# Shaping a helical binder for a DJ-1/PfpI family protein

The target is a DJ-1/PfpI family protein from the Sinorhizobium/Ensifer group, possibly a single domain of it.

Target sequence: MTKAMTNEPAEIGIVVHEEALMSAVYGLTDMFNVANLQSSEHHGTNAPQLRVSHWKLGQDGSVTRGFDSHPGLPAGTLSALILPPTLSVELQMKRDLREVSAWLQQRHAEGTVVSSVCGGAYLLAESGLVQGRALTTHWSHAEQIARRFPQVHVDTDKLMIDEGDIITTGGMMAWINLGLKMVDRFMGSTVMLATARFMVVDPGHASKVTTVSSPRAWIMAMR

The site spans a helical stretch from Y26 to E41, nearby strands and loops including G66 to P71, and a C-terminal patch around W218. The binder has 65 residues and three helices.

Starting binder: SPFLKTYLGFAAIVYALPDEEKRQELFAMFRNKQQEYQAYKDAGDEEKAQEVFDRFLDDFEEAIS

In silico complex, binder last:
């Protein structure tokens, strides 16, 4: 048995930095954790799983593993990386991105699919991985990226560009579509559809926390 | 599954905690308990599956106190 579907979870990493849109980071983390629960519901104990990990980009340029949904598993090759939307491309332009760029290049050479959402395309362009290639991004970043990286072909008429090894998406909320694409790829369409329905139909169940007086009151209600 | 039904509320509470290592610990606990629950569910032992969920709630309450 050599496929990850039954024994080893495919690992999807999310790059996290001070400028990252954390609603996308947490939203993707939740989506993949929900996908794992849906997979178990549909396929039982040996169902396909995703390992979700956060990769913190420090101010010193370091890249370190943070959150890990499967912390007991040994390090392995990342199946995919997601560069989330950024709150400020301008602040990212002031960072020393040489170490993270080299890190991204190495993951890509090892077979990791590298993907970006919205302004996350800036880090992808800085890495050199899309030199002479097409990418899409949020329209508000398009001119800046095209000017800074003249060998990168920015095409905002497309909502997503999937070249197999590199996947880019444009809008700030496009992390939803990218996340579901990853669920579909690694876990199949049944789990992807169940995940999508749960996340859309049940956005109001998160409000159960906002309608109770404390975490302990919520726990009592779940009993 | 009760783990699926409680996931979003659990995550919202945990994300509000300031300690990153505590957040990591609690998500790991959730996954471990869910796996134990699923094993009993697959074996047809509904009573023990429910006991796992009850213990998860007890452990979660203790961890955030």
């Amino acid at each position: 048995m050599t496929k990850a579907m039954t024994n080893e979870p495919a690992e999807i990493g999310i790059v996290v930095h001070e400028e990252a849109l954390m609603s996308a980071v947490y939203g993707l983390t939740d989506m993949f954790n929900v996908a794992n629960l849906q997979s178990s519901e549909h396929h039982g104990t040996n169902a396909p799983q995703l390992r979700v990990s956060h990769w913190k980009l420090g101010q010193d340029g370091s890249v370190t593993r943070g959150f890990d949904s499967h912390p007991g598993l040994p390090a392995g090759t990342l199946s995919a990386l997601i560069l989330p939307p950024t709150l400020s491309v301008e602040l990212q332009m002031k960072r020393d991105l040489r170490e993270v760029s080299a890190w991204l290049q190495q993951r890509h050479a090892e077979g990791t699919v590298v993907s970006s959402v919205c302004g996350g395309a800036y880090l992808l362009a800085e890495s050199g991985l899309v030199q002479g290639r097409a990418l899409t991004t949020h329209w508000s970043h398009a001119e800046q990226i095209a000017r800074r990286f003249p060998q990168v072909h920015v095409d905002t008429d497309k909502l997503m560009i999937d070249e197999g090894d590199i996947i880019t998406t444009g809008g700030m909320m496009a992390w939803i579509n990218l996340g579901l694409k990853m669920v579909d790829r690694f876990m199949g369409s049944t789990v992807m559809l169940a995940t999508a329905r749960f996340m859309v139909v049940d956005p109001g169940h998160a409000s159960k926390v906002t309608t109770v007086s404390s975490p302990r009151a919520w726990i009592m209600a779940m009993r | 599954s009760p783990f699926l039904k409680t996931y979003l509320g659990f995550a919202a509470i945990v994300y509000a905690l300031p300690d990153e290592e505590k957040r990591q610990e609690l998500f790991a606990m959730f996954r471990n308990k869910q796996q134990e629950y699923q094993a009993y569910k697959d074996a047809g032992d509904e009573e023990k599956a429910q006991e796992v969920f009850d213990r998860f709630l007890d452990d979660f309450e203790e961890a955030i106190s």

All structures and outcomes here are computed, so experiments might show different effects on binding. Each design is built from the current lead and compared with it, beginning with the starting binder. Replacements are always in the binder.

## The edges of the interface

What follows from F to Y at position 10, A to K at 39 and E to V at 61? F10 grazes target W218, A39 grazes target T45, and E61 lies against target I219 while forming a salt bridge with R223.

Prediction: Predicted affinity falls, and the lead stays. Y10 and K39 make fuller contact with their neighbors, but V61 loses the salt bridge and binder I64 leaves target I219. No single replacement can be blamed.

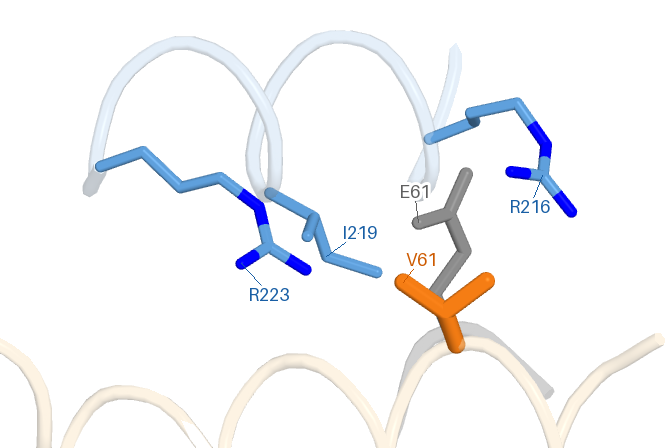
E to V at position 61 near target R216, I219 and R223, with the old side chain gray, the new one orange and target residues blue. Here and below, any dashes link polar atoms that lie close in one sampled model; the text counts only contacts that most of the models share.

What does F to L at position 3 do? F3 only brushes target L37.

Prediction: This is expected to reduce affinity sharply, leaving no reliable bound arrangement, and it is discarded. So light a contact does not explain the loss; the ring may support the binder's own fold.

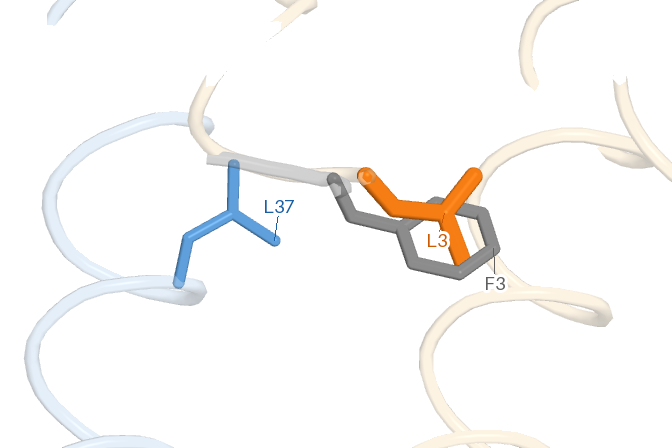
F to L at position 3, overlaid on the lead's pose, beside target L37.

## Helix 2 and the target's loops

How does Q to N at position 24 fare? Q24 rests against target F67 and hydrogen bonds to the backbone of D68.

Prediction: Predicted binding is stronger, and this design becomes the lead. N24 keeps both contacts, adds a hydrogen bond to the backbone of target G66 and reaches P71. Binder R31 also gains a hydrogen bond to target H70. Shorter by one carbon, asparagine probably holds its amide at a better distance from this backbone.

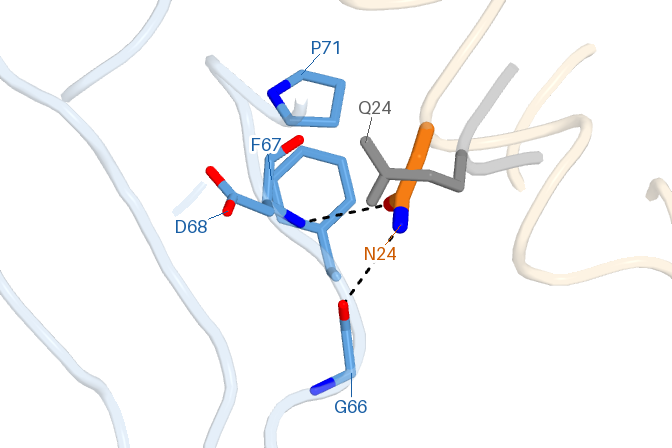
Q to N at position 24, with target G66, F67, D68 and P71.

What about N to Q at position 24, R to G at 31 and Q to K at 35? N24 bonds to the backbone of target G66 and D68, R31 to target H70 and the S69 backbone, and Q35 to target S40.

Prediction: Predicted affinity falls steeply, with no dependable pose, so the lead stands. The starting binder docks with Q24, which shifts suspicion to the other replacements. Glycine cannot supply arginine's hydrogen bonds and may also loosen the helix.

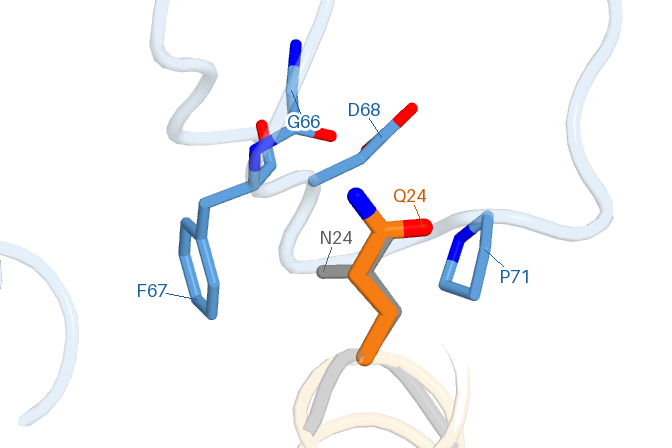
N to Q at position 24, overlaid on the lead's pose, with target G66, F67, D68 and P71.

What comes of Q to H at position 38 with F to L at 60? Q38 touches target S40, G44 and T45, while F60 lies against target W218 and I219.

Prediction: The pair is expected to reduce affinity and is dropped. H38 gains a hydrogen bond to target E41 but leaves G44 and T45, and binder Q35 loses its bond to target S40. The smaller L60 no longer reaches target W218. Either set of losses could outweigh the new bond.

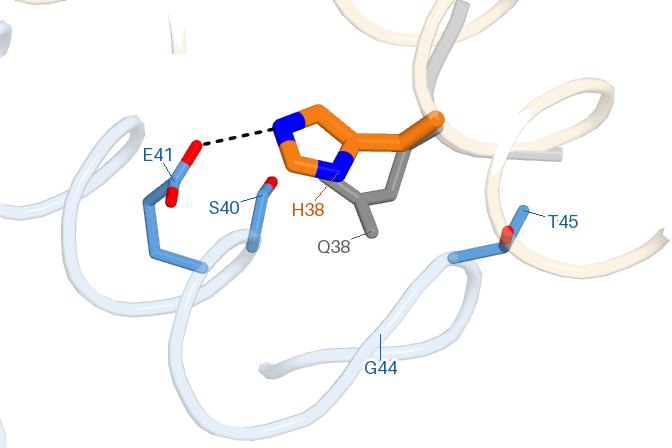
Q to H at position 38, with target S40, E41, G44 and T45.

## Around target D30 and L37

What happens with Y to Q at position 15 and Q to H at 34? Y15 touches target Y26 and hydrogen bonds to D30; Q34 touches target L37 and hydrogen bonds to S40.

Prediction: Predicted binding is much weaker, and the lead is kept. The variant has no trustworthy placement on the target. Both replacements disturb hydrogen-bonding positions, and their effects cannot be separated.

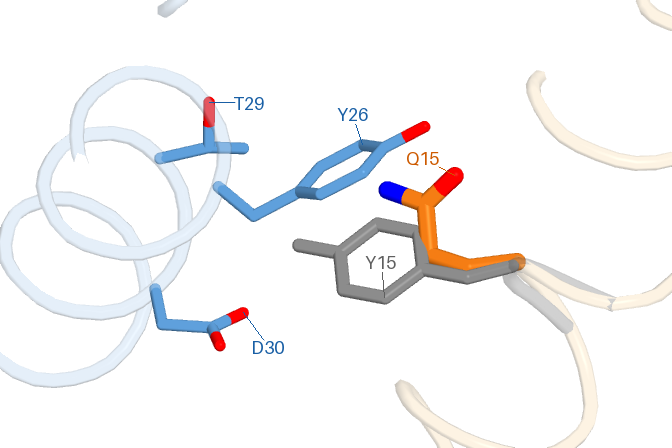
Y to Q at position 15, overlaid on the lead's pose, with target Y26, T29 and D30.

How do F to M at position 30 and S to Y at 65 compare? Binder F30 sits against target L37, and the terminal S65 skims target R216.

Prediction: Predicted affinity drops greatly, no convincing complex forms, and neither replacement is kept. Flexible methionine may cover L37 less well than a rigid ring, though the bulky tyrosine could also be responsible.

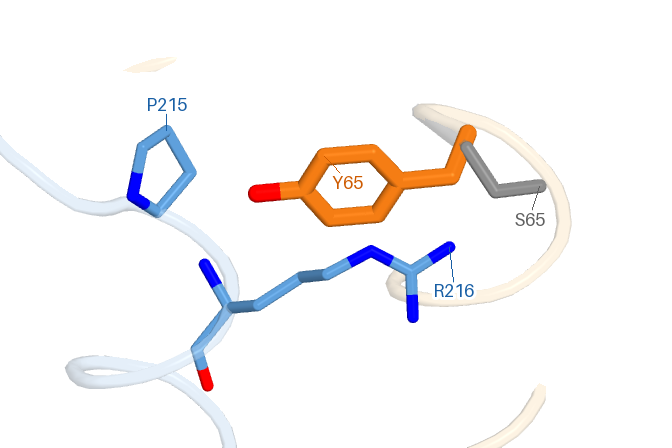
S to Y at position 65, overlaid on the lead's pose, near target P215 and R216.

What is the effect of L to E at position 4? L4 nestles among target L37, Q38, E41 and F198.

Prediction: A large reduction in affinity is expected, so L4 stays. The binder finds no reliable pose, probably because glutamate puts a negative charge against hydrophobic side chains and next to the acidic target E41.

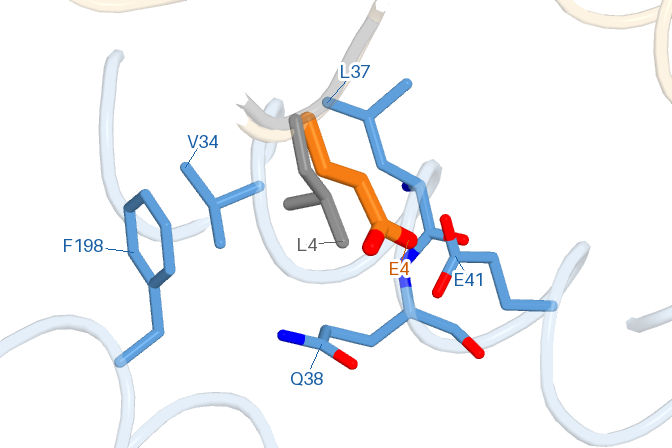
L to E at position 4, overlaid on the lead's pose, with target V34, L37, Q38, E41 and F198.

What follows from Y to R at position 15 and R to Q at 23? Y15 meets target Y26 and D30, while R23 has no lasting target contact.

Prediction: Predicted affinity rises, and both replacements enter the lead. R15 still lies against target Y26 and now forms a salt bridge with D30, while Q23 stays clear of the target. The charge pairing is the likeliest reason, although it is not tested alone.

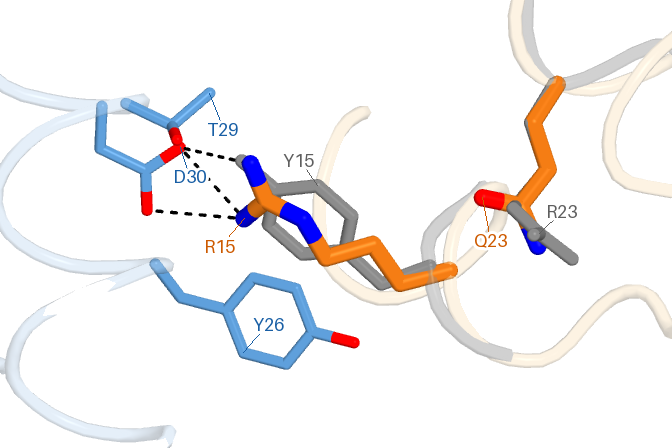
Y to R at position 15 and R to Q at 23, with target Y26, T29 and D30.

## The aromatic patches and their neighbors

How do F to L at position 27 and D to E at 42 fare? F27 rests against target F67, and D42 hydrogen bonds to the backbone of target T45.

Prediction: Predicted binding is far weaker, and the design is set aside. L27 touches target N33 and S69 as well as F67, and E42 keeps the backbone bond, though binder Q38 leaves target S40. These contacts do not readily explain the loss, but ring-to-ring contact with F67 may matter.

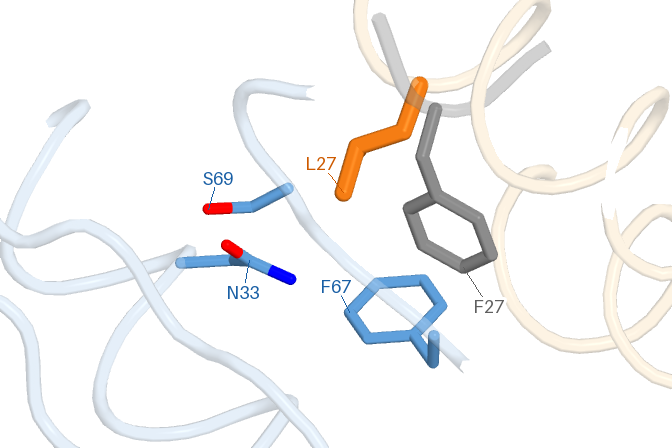
F to L at position 27, with target N33, F67 and S69.

What about T to A at position 6 and Y to W at 37? T6 touches target W218 and M222; Y37 makes no consistent target contact.

Prediction: Together they are expected to enhance affinity, giving a new lead. A6 touches only W218, and W37 remains off the target. Binder Q38 regains contact with target G44, while binder L57 leaves target I219. The contacts offer no clear explanation, though alanine may steady helix 1.

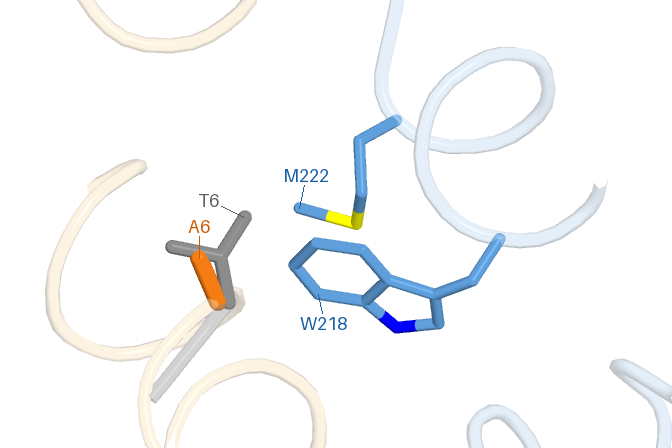
T to A at position 6, with target W218 and M222.

What do L to Q at position 4 and L to W at 57 bring? L4 contacts target L37, Q38, E41 and F198, and L57 contacts target M222 and R223.

Prediction: Predicted affinity falls a long way, and the lead holds. Q4 hydrogen bonds to target Q38 and E41 but loses F198. W57 spreads onto target W218 and I219, while binder A6 and F60 lose W218. Polarity at position 4 again looks unfavorable, and tryptophan may crowd out its neighbors.

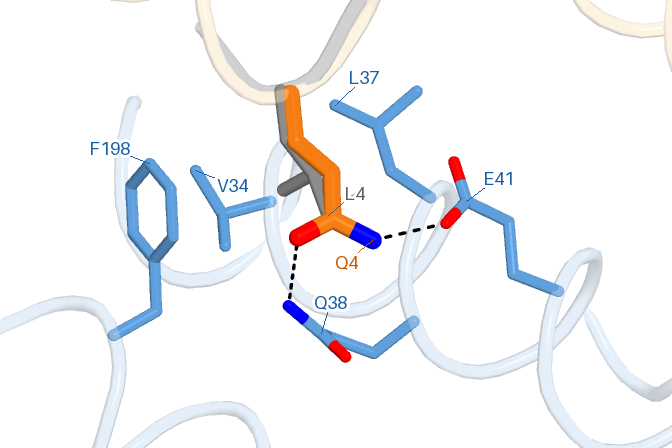
L to Q at position 4, with target V34, L37, Q38, E41 and F198.

What happens with F to M at position 3 and R to E at 31? F3 grazes target L37, and R31 hydrogen bonds to target H70 and the S69 backbone.

Prediction: Much weaker binding is predicted, without a dependable pose, and both replacements are dropped. Glutamate cannot donate hydrogen bonds as arginine does, but losing the F3 ring could suffice, as it does with leucine there.

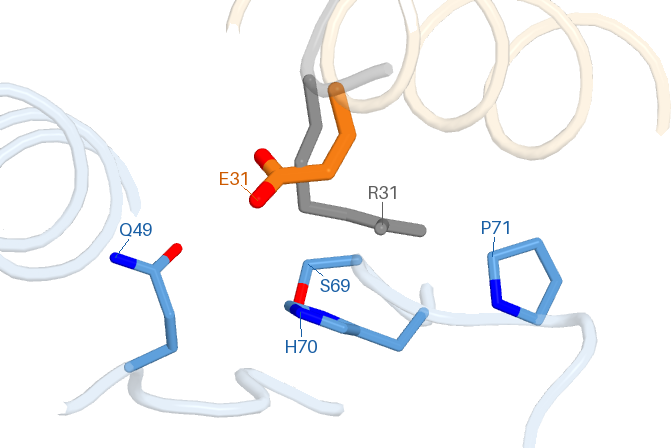
R to E at position 31, overlaid on the lead's pose, with target Q49, S69, H70 and P71.

What comes of F to E at position 3, F to D at 27 and R to F at 31? The old residues meet the target at L37, at F67, and at S69 and H70, respectively.

Prediction: The combination is expected to reduce affinity greatly, and the lead is unchanged. No credible complex emerges. Two rings become acids and a hydrogen-bond donor becomes a ring, any of which might be responsible.

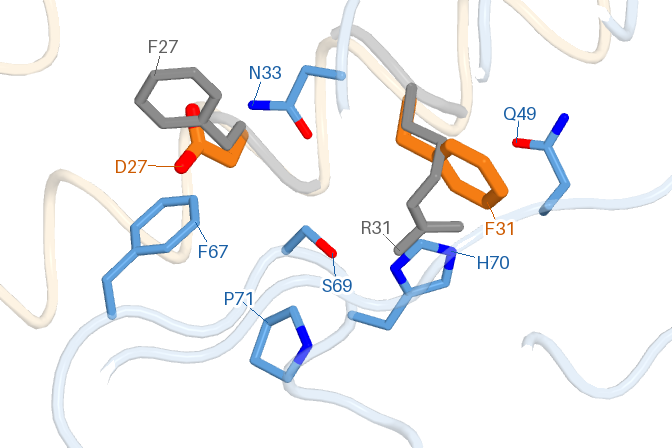
R to F at position 31 and F to D at 27, overlaid on the lead's pose, with target N33, F67, S69 and H70.

## Near target E41 and W218

How do K to Y at position 33, Q to R at 38 and E to N at 61 fare? K33 has no steady partner on the target, Q38 touches target S40 and G44, and E61 contacts target I219 and pairs with R223.

Prediction: Predicted binding is stronger, and all three pass into the lead. R38 forms a salt bridge with target E41 and hydrogen bonds to the side chain and backbone of S40, plausibly driving the gain. Y33 stays off the target. N61 keeps I219 but gives up the R223 salt bridge, which therefore seems dispensable.

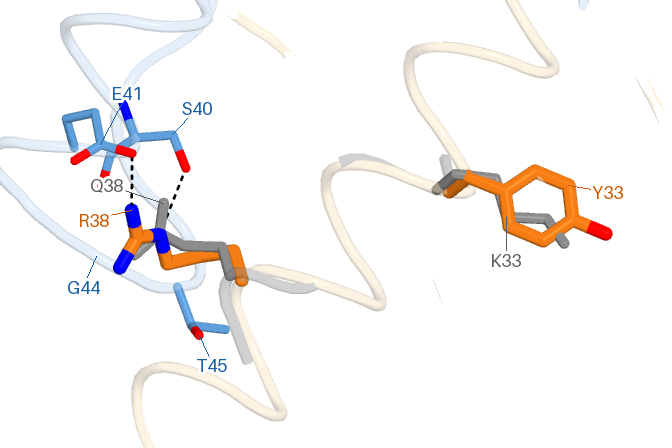
Q to R at position 38 and K to Y at 33, with target S40, E41, G44 and T45.

What does A to G at position 6 do? A6 lies against target W218.

Prediction: Predicted affinity is about the same, so the lead keeps alanine. G6 only skims target W218 and M222, while binder F10 and L57 gain contact with W218, perhaps compensating.

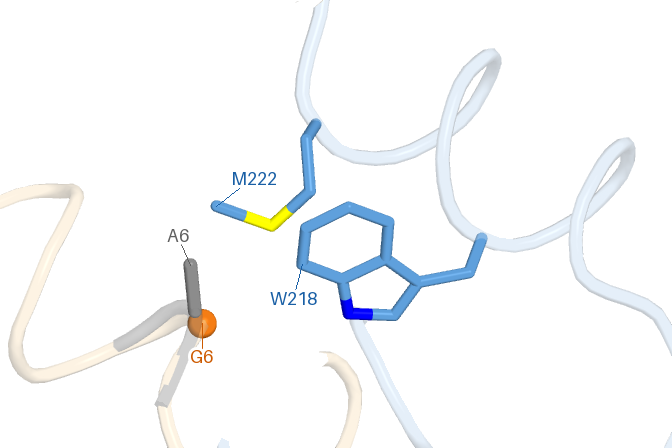
A to G at position 6, with target W218 and M222.

What follows from G to Q at position 9 and R to S at 38? G9 brushes target V209 and W218; R38 bonds to target S40 and pairs with E41.

Prediction: Predicted affinity falls, and the lead is retained. Q9 settles against target W218, but S38 makes only faint contacts. Serine is short and uncharged, so losing arginine's salt bridge and hydrogen bonds is the probable cause.

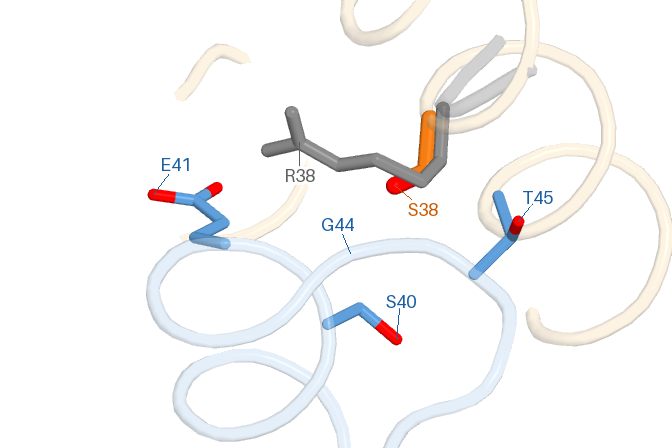
R to S at position 38, with target S40, E41, G44 and T45.

## What the target wants from a binder

The best design carries A6, R15, Q23, N24, Y33, W37, R38 and N61. Its modelled interface is confident, and its predicted binding is far stronger than the starting binder's.

Final binder: SPFLKAYLGFAAIVRALPDEEKQNELFAMFRNYQQEWRAYKDAGDEEKAQEVFDRFLDDFNEAIS

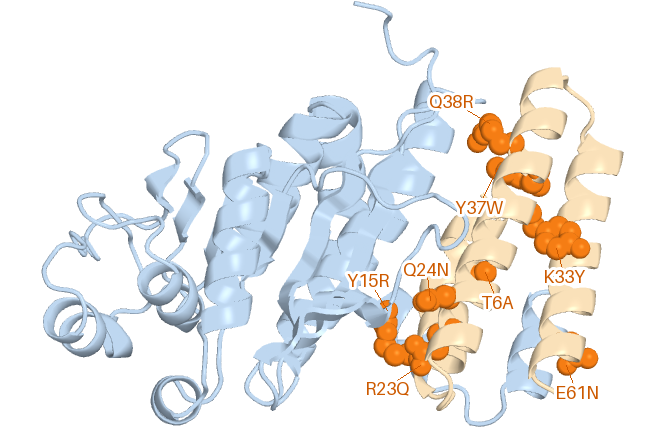
The final complex, with the target pale blue, the binder pale orange and side chains that differ from the start as orange spheres.

The predictions favor arginine at binder positions 15 and 38, opposite target D30 and E41, although both arrive alongside other replacements. Along the target's G66 to P71 stretch, they favor the short amide of N24, the only gain traced to a single replacement, with an aromatic ring at 27 and arginine at 31.

They also favor keeping hydrophobic L4 against target L37 and F198, F30 against L37, and L57 and F60 on the patch from W218 to R223. Position 6 tolerates a very small side chain. Binder Y7, hydrogen bonded to target D30 and N33, is part of the interface but is never varied.

The predictions argue against a charged or polar residue at position 4 and against replacing F3, despite its slight contact. Every design that replaces F27 or R31 also has much weaker predicted binding, though none changes either alone. Extra contacts are not enough on this target, since several designs gain them and still lose predicted affinity.